The starting design is a nanobody that sits across helices and strands of a barstar domain-containing protein from Massilia. All structures and binding effects described here are predicted by computation, and none has been measured.

Target sequence: MSTAAWIYDASIVIRNARQPEAFNAIRTSFEGCDSFFAERARAERDFPAFLESIGFTSQRQEGALLIDGGDIDIITNWLIRLFDTLGPFVEAGGVLEIRDEEGEQMTFCYDGNQMDIEFSE

Starting nanobody: DVQLVESGGGLVQPGGSLRLSCVASGFPLQYYRIGWVRQAPGKGLEWVSEIIFRGTPKYADSVKGRFAISRDNAKNTLYLQMNRLKPEDTAVYYCARGENWRPDIAYAGQGTQVTVSS

Folding the sequences together gives this model.
Amino acid sequence: MSTAAWIYDASIVIRNARQPEAFNAIRTSFEGCDSFFAERARAERDFPAFLESIGFTSQRQEGALLIDGGDIDIITNWLIRLFDTLGPFVEAGGVLEIRDEEGEQMTFCYDGNQMDIEFSE
Amino acid sequence: DVQLVESGGGLVQPGGSLRLSCVASGFPLQYYRIGWVRQAPGKGLEWVSEIIFRGTPKYADSVKGRFAISRDNAKNTLYLQMNRLKPEDTAVYYCARGENWRPDIAYAGQGTQVTVSS
């Protein structure tokens, strides 16, 4: 079904004040979707709880949340939508490097407005 | 239900142009690896082009500079603009989607015939 994936490198920073807005954007983005992420977004109370429920780890840092790892058991197309939706909320310079059990690598890169993706060659 | 429907093929003279369309249903195009493959008479499938996420297109060397892939997310439609067509481009062209982010064919449409002949 889904391929296991690992967070190899992660440095995603979201200011605390932006967390409710970011979570609402996720709920809106997945509205009507038949996916695990949509179900978790409806079920969890806040953004950190949601992240944990889908396999990500995070730490509080001086007025912000740092997404710094995780153990993902979810297909990557939904993951791409999730992190694309977060684009406006992630501090510029953020990165998230993901590898799957087949050795494929994706890197999400943030410029402060949106996400883009680099794939391994 | 996942469905891909190709159109826009036809008969064209060498040097001519065609624009293929692929209407997708059952999934949002922008979050999948999707592209074009073709099958010339008596040959196997040949990868032609794909678009990755925000329109970072990739092309086979044989079509680079002549073909342009694009996507309209609002219409959930993928396009292939084919210019300076050669007899060697004669094939059935298929719109193809991978499973997850992997570069494999999980779904394809019925195909559209492109014939480049004098």
């Amino acid at each position: 079904m889904s391929t296991a994936a690992w967070i190899y490198d992660a440095s995603i920073v979201i200011r605390n004040a932006r967390q409710p807005e970011a979570f609402n954007a996720i709920r809106t983005s997945f509205e009507g979707c038949d996916s695990f992420f949509a179900e978790r977004a409806r079920a969890e109370r806040d953004f950190p709880a949601f992240l944990e429920s889908i396999g990500f780890t995070s730490q509080r840092q001086e007025g912000a949340l740092l997404i710094d790892g995780g153990d993902i058991d979810i297909i990557t197309n939904w993951l791409i939508r999730l992190f694309d939706t977060l684009g406006p909320f992630v501090e510029a310079g953020g990165v998230l490097e993901i590898r799957d059990e087949e050795g494929e690598q994706m890197t999400f890169c943030y410029d402060g407005n949106q996400m883009d993706i680099e794939f391994s060659e | 239900d996942v469905q891909l429907v190709e159109s826009g093929g036809g008969l064209v003279q060498p040097g001519g142009s065609l624009r293929l369309s692929c209407v997708a249903s059952g999934f949002p195009l922008q979050y999948y690896r999707i592209g074009w493959v073709r099958q010339a008479p008596g040959k196997g499938l040949e990868w032609v082009s794909e678009i990755i996420f925000r329109g970072t297109p990739k092309y086979a060397d044989s079509v680079k500079g002549r073909f342009a892939i694009s996507r309209d997310n609002a219409k959930n439609t993928l396009y292939l603009q084919m210019n300076r067509l050669k007899p060697e481009d004669t094939a059935v062209y298929y719109c193809a989607r991978g499973e997850n982010w992997r570069p494999d064919i999980a779904y394809a449409g019925q195909g559209t015939q492109v014939t480049v002949s004098s």

Numbering runs sequentially along each chain and follows no antibody scheme. The binder's first loop sets Y31 and Y32 against a target helix bearing N77, I80, R81 and D84. Its second loop, through I52, F53 and R54, spans that helix and the target stretch from Q114 to F119. Its third loop brings N100, W101 and R102 to a patch that includes target I75, D100, E102, E104 and M106. Every substitution is made in the binder, and each mutant is built from and compared with the current lead, initially this design.

What does F53->V do to a position whose ring rests on target I80, D84, M115, D116 and I117? Predicted affinity decreases, and the binder can no longer be placed with confidence. Valine is probably too short to reach both helix and strand.

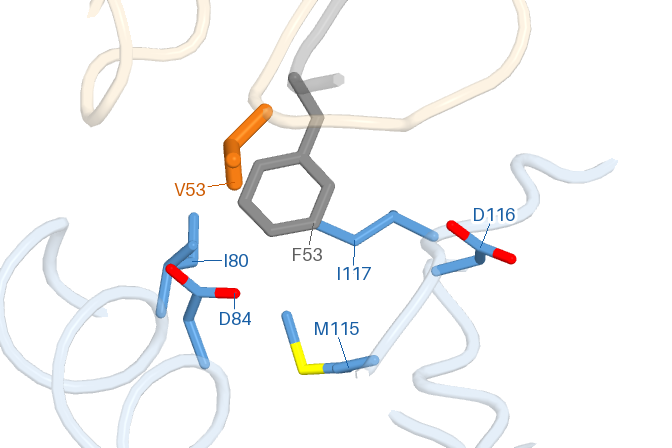
F53->V, with the old side chain in gray, the new one in orange, and target I80, D84, M115, D116 and I117 in blue. In every panel, a dashed line is a polar contact in that particular model; the text counts only contacts that most of the models share.

Binder P28 only grazes target R81, while I52 lies against target F119, so how does P28->W/I52->L fare? The pair lowers predicted affinity and yields no reliable pose. A bulky indole or a differently branched side chain could be responsible, but this mutant cannot separate them.

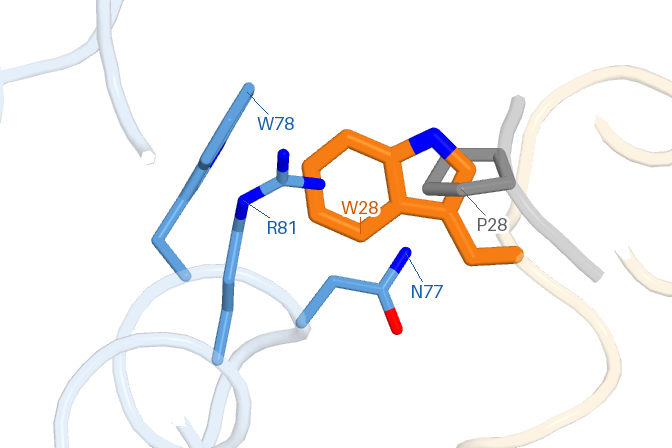
P28->W beside target N77, W78 and R81.

What follows from R54->Q, given that the arginine forms a salt bridge with target D84, touches Q114 and hydrogen bonds to the M115 backbone? Predicted affinity falls, and the docking becomes uncertain. Glutamine can donate hydrogen bonds, but it is shorter and neutral, so the missing charge pair is a likely cause.

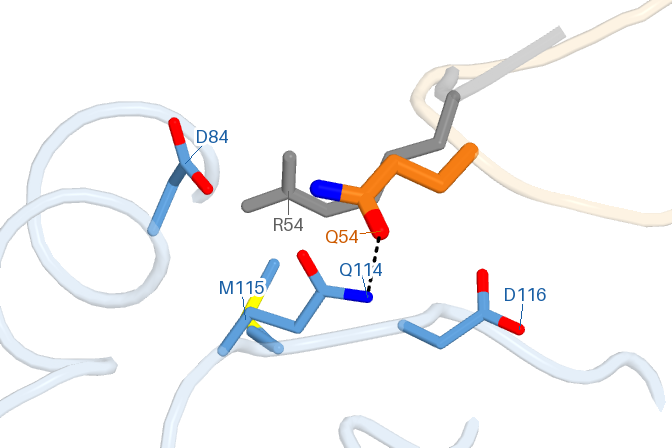
R54->Q with target D84, Q114, M115 and D116.

How does F53->L compare with the ring that covers target I80, D84 and M115 through I117? Predicted affinity is about unchanged, and the starting design remains the current lead. Leucine keeps contact with target D84, M115 and I117, which suggests that a nonpolar side chain of suitable shape can serve without being aromatic.

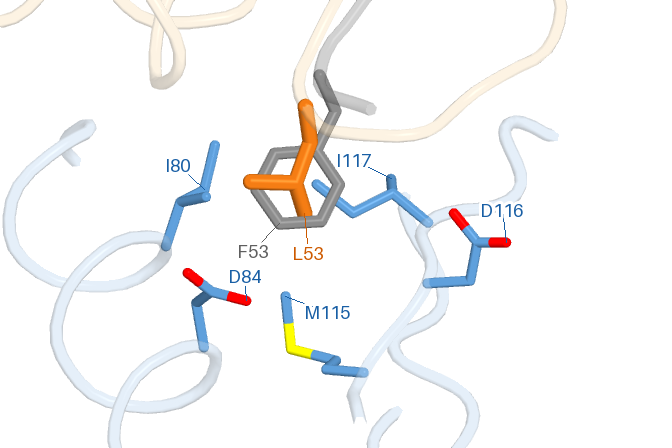
F53->L among target I80, D84, M115, D116 and I117.

And what if F53->W presents a larger ring to that same helix and strand? Here predicted affinity decreases, with no dependable placement of the binder. The space that accepts phenylalanine or leucine may be too tight for tryptophan.

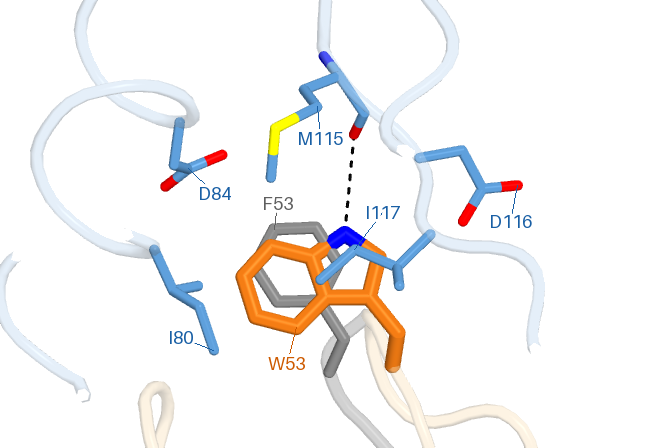
F53->W facing target I80, D84, M115, D116 and I117.

Binder E99 makes only glancing contact with target N77, so what comes of E99->L? The result is a decrease in predicted affinity and an unresolved pose. So faint a contact does not explain the loss, although an effect on the shape of the third loop is possible.

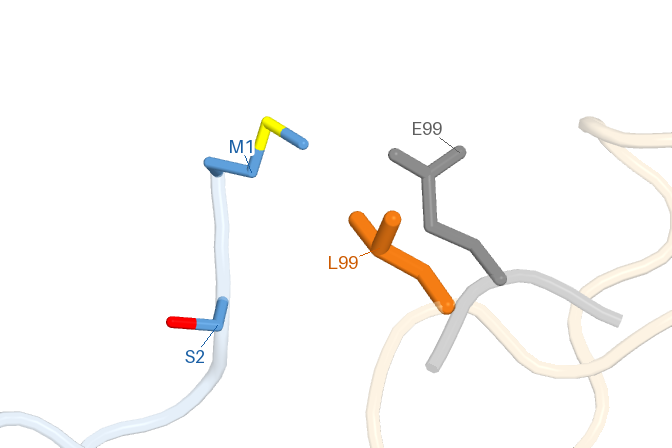
E99->L shown with target M1 and S2.

What happens when R54->V puts a small nonpolar group where arginine reaches target D84, Q114 and M115? Predicted affinity drops, and no trustworthy arrangement of the complex emerges. Valine's side chain can supply neither the salt bridge nor the hydrogen bond, so, like glutamine, it points to a need for reach and positive charge.

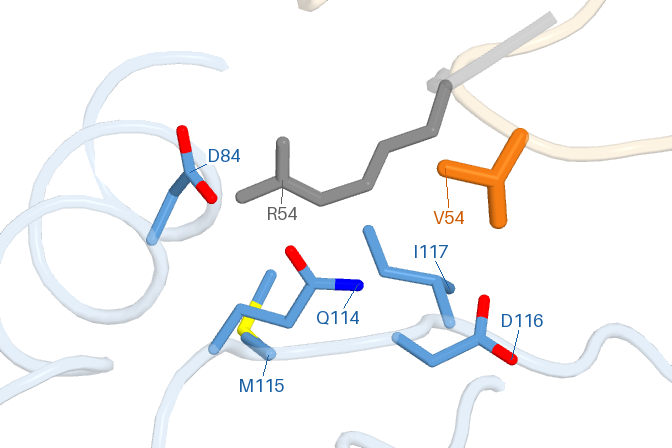
R54->V near target D84, Q114, M115, D116 and I117.

How does the design respond to P28->D, at the proline that just brushes target R81? Predicted affinity increases, and this mutant becomes the current lead. The aspartate forms a salt bridge with R81, and binder R54 gains contact with target D116. Giving a nearby positive charge an acidic partner is the likely benefit.

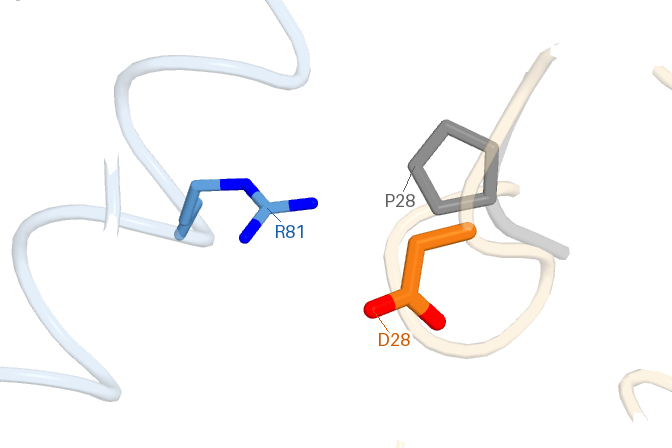
P28->D next to target R81.

Binder Y31 lies against target I80, R81 and D84, hydrogen bonds to D84 and uses its backbone to bond to N77. What does Y31->V do? It brings a large decrease in predicted affinity and leaves the binder's position in doubt. Valine presumably covers too little of the helix, and it has no hydroxyl to offer D84.

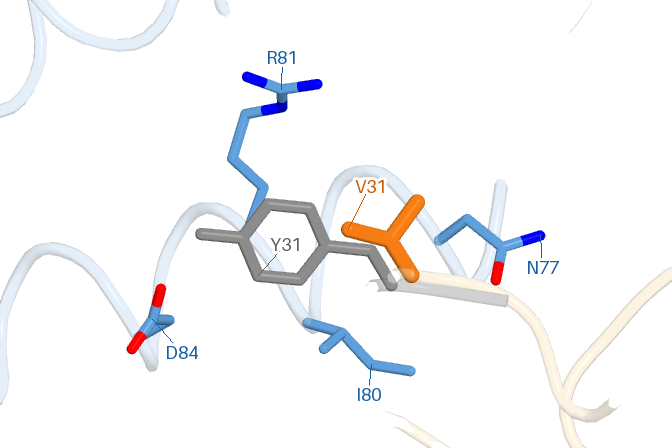
Y31->V against target N77, I80, R81 and D84.

Where does F53->M lead, with a flexible chain replacing the ring on target I80, D84 and M115 through I117? Predicted affinity declines. Methionine retains I80, D84 and I117, and binder N100 loses its backbone hydrogen bond to target N77. Gains elsewhere, including a salt bridge from binder R54 to target D116, apparently fail to compensate. Methionine may fill this site less firmly than phenylalanine or leucine.

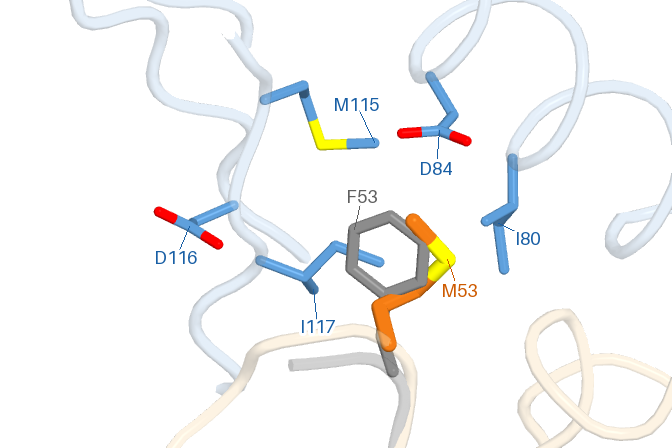
F53->M amid target I80, D84, M115, D116 and I117.

What about Y31->S/R102->N, which changes both the tyrosine on the target helix and an arginine now hydrogen bonded to target T3 and paired with D100 and E102? Predicted affinity decreases sharply, and the complex has no convincing pose. Losing the ring and losing the charge could both contribute, in shares that cannot be told apart.

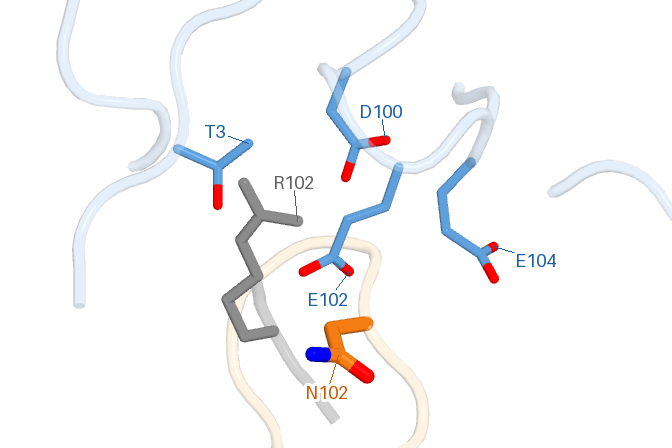
R102->N with target T3, D100, E102 and E104.

With binder D28 paired to target R81 and Y32 resting on target N77, what is the effect of D28->N/Y32->Q? Predicted affinity goes down. Q32 still touches N77, but N28 has no lasting partner. The binder shifts, gaining a salt bridge from its R33 to target E104 and losing the hydrogen bond from its N100 to N77. The broken charge pair at position 28 is a plausible cause, though neither substitution is isolated.

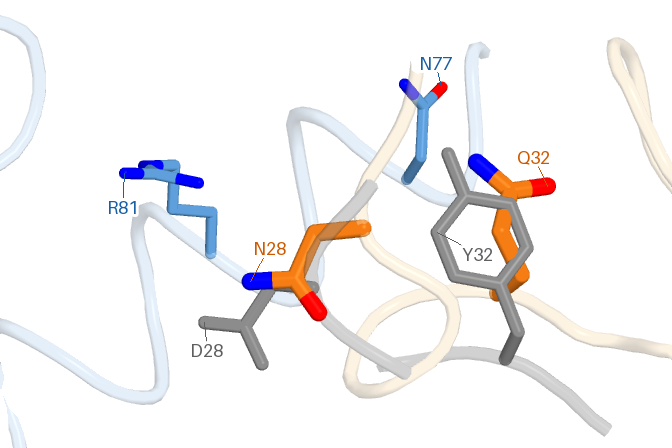
D28->N/Y32->Q beside target N77 and R81.

How does F53->Y/W101->V turn out, when F53 spans helix and strand and W101 now contacts target I80, M106 and F119? The mutant has lower predicted affinity. Y53 keeps the old ring's contacts and adds a hydrogen bond to target D84, whereas V101 no longer reaches I80, and binder N100 loses its hydrogen bond to target N77. Reduced packing at 101 may outweigh the new bond, or the hydroxyl at 53 may carry its own cost.

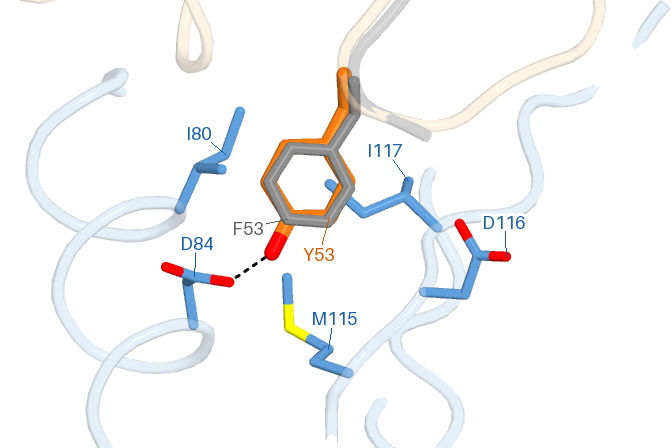
F53->Y among target I80, D84, M115, D116 and I117.

Neither binder R33 nor G55 touches the target consistently, so what does R33->W/G55->Q change? Predicted affinity rises, and both substitutions join D28 in the current lead. Q55 settles against target F119, while W33 still lacks a regular target partner. Binder R102 gains contact with target E104, although the R54 contact with target D116 and the N100 hydrogen bond to target N77 disappear. Added coverage of the strand may help, but so might an indirect effect of W33.

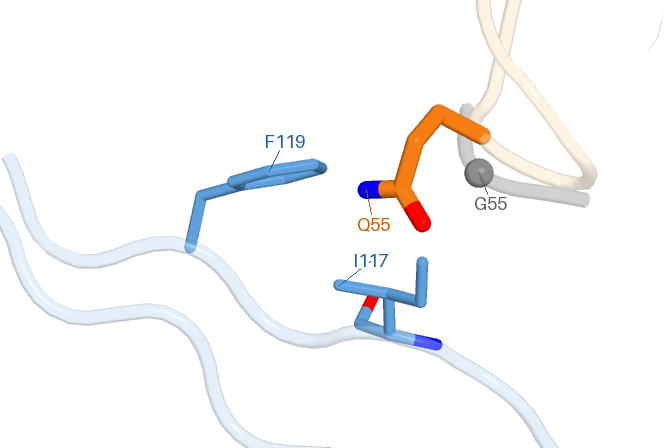
G55->Q alongside target I117 and F119.

In the current lead, E99 touches target M1 and hydrogen bonds to its backbone, while R102 forms salt bridges with target D100 and E102 and touches E104. What results from E99->W/R102->H? A steep decrease in predicted affinity follows. W99 touches M1 without the hydrogen bond, and H102 hydrogen bonds to D100 and contacts both glutamates without any salt bridge. Mostly neutral histidine probably suits this acidic patch poorly, though W99 may share the blame.

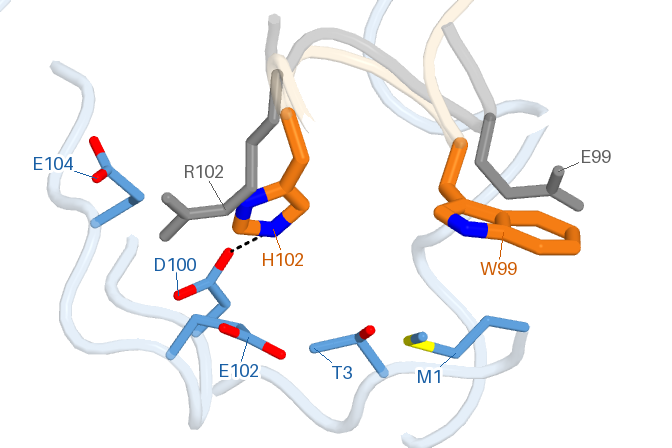
E99->W/R102->H with target M1, T3, D100, E102 and E104.

What does Y31->I do in place of the tyrosine that covers target I80, R81 and D84 and hydrogen bonds to D84? Predicted affinity falls a long way. Isoleucine preserves the backbone hydrogen bond to target N77 and touches N77 and I80, but loses R81 and D84. Nonpolar character alone seems insufficient without tyrosine's reach along the helix.

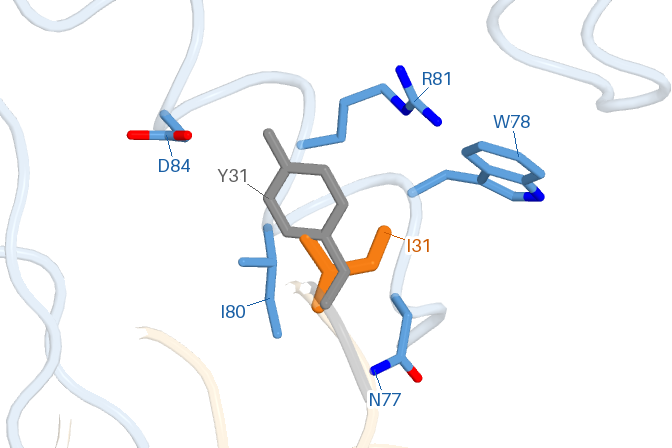
Y31->I near target N77, W78, I80, R81 and D84.

How does Y31->W fare, offering a different aromatic group to those same helix residues? Again the decrease in predicted affinity is large. Tryptophan lies on target I80, R81 and D84, yet the hydrogen bonds to N77 and D84 are both gone, and binder R102 loses contact with target E104. The site appears to favor tyrosine's particular combination of ring shape and hydroxyl.

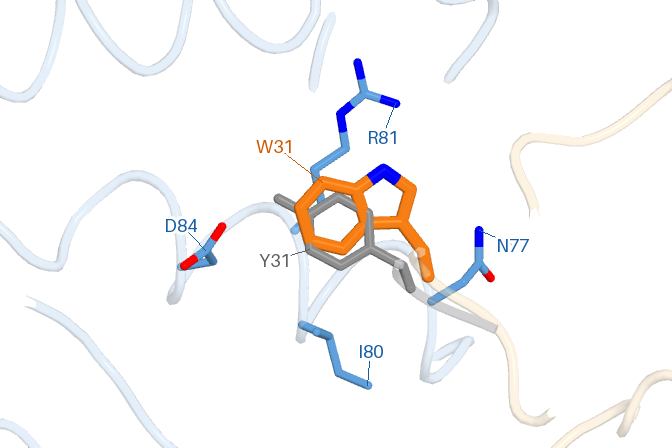
Y31->W against target N77, I80, R81 and D84.

Binder Y32 leans on target N77, so what happens when Y32->F removes its hydroxyl? Predicted affinity decreases. Phenylalanine touches N77 just as tyrosine does, so the contacts leave this result unexplained.

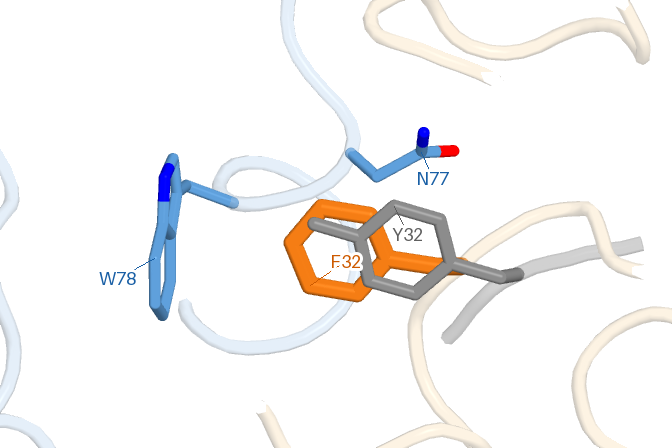
Y32->F beside target N77 and W78.

What comes of W101->Y, where the indole now rests on target I75, I80, M106 and F119? Predicted affinity increases, making this mutant the current lead. Tyrosine keeps those contacts, adds target T76 and E104, and hydrogen bonds to E104. Binder R102 also gains a salt bridge with E104, and binder N100 comes against target N77. The ring probably satisfies the nonpolar patch while the hydroxyl suits its acidic edge.

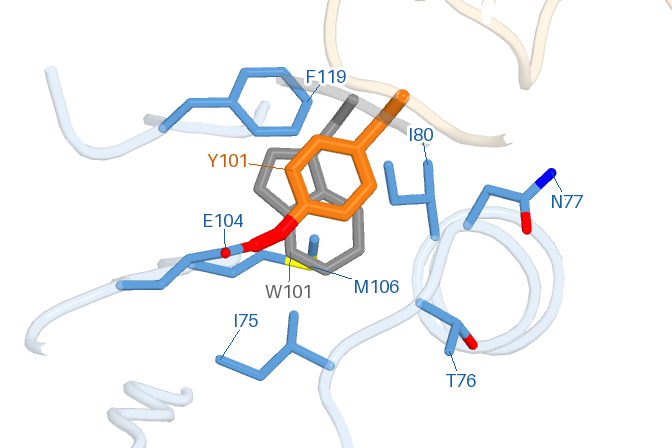
W101->Y among target I75, T76, N77, I80, E104, M106 and F119.

The best design overall carries P28->D/R33->W/G55->Q/W101->Y. Its predicted affinity is far higher than that of the starting design, and its interface is modelled with confidence.

Final nanobody: DVQLVESGGGLVQPGGSLRLSCVASGFDLQYYWIGWVRQAPGKGLEWVSEIIFRQTPKYADSVKGRFAISRDNAKNTLYLQMNRLKPEDTAVYYCARGENYRPDIAYAGQGTQVTVSS

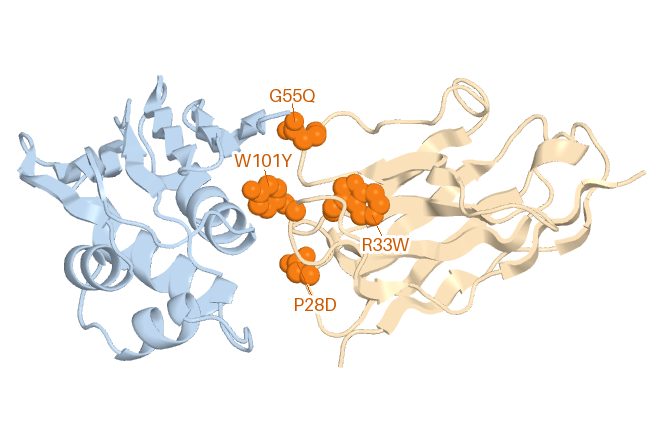
The whole final complex, with the target in pale blue, the binder in pale orange and the side chains that differ from the start as orange spheres.

Along the target helix, the predictions favor an acidic residue at binder position 28 to pair with target R81, and tyrosines at 31 and 32. Position 31 looks especially demanding, with its ring on the helix and hydrogen bonds to target N77 and D84. Between helix and strand, they favor phenylalanine or leucine at 53 and arginine at 54, which reaches target D84 and the M115 backbone. Binder I52 and Q55 cover target F119, although Q55 is supported only together with W33. In the third loop, they favor keeping E99, with N100 against target T76 and N77, tyrosine at 101 joining nonpolar packing to a hydrogen bond with target E104, and arginine at 102 facing the acidic patch.

The predictions argue against replacing either first-loop tyrosine, putting a much smaller, bulkier or more flexible side chain at 53, or removing the charge at 54. Neutralizing 28 or 102 also looks unfavorable, though that evidence comes from paired substitutions.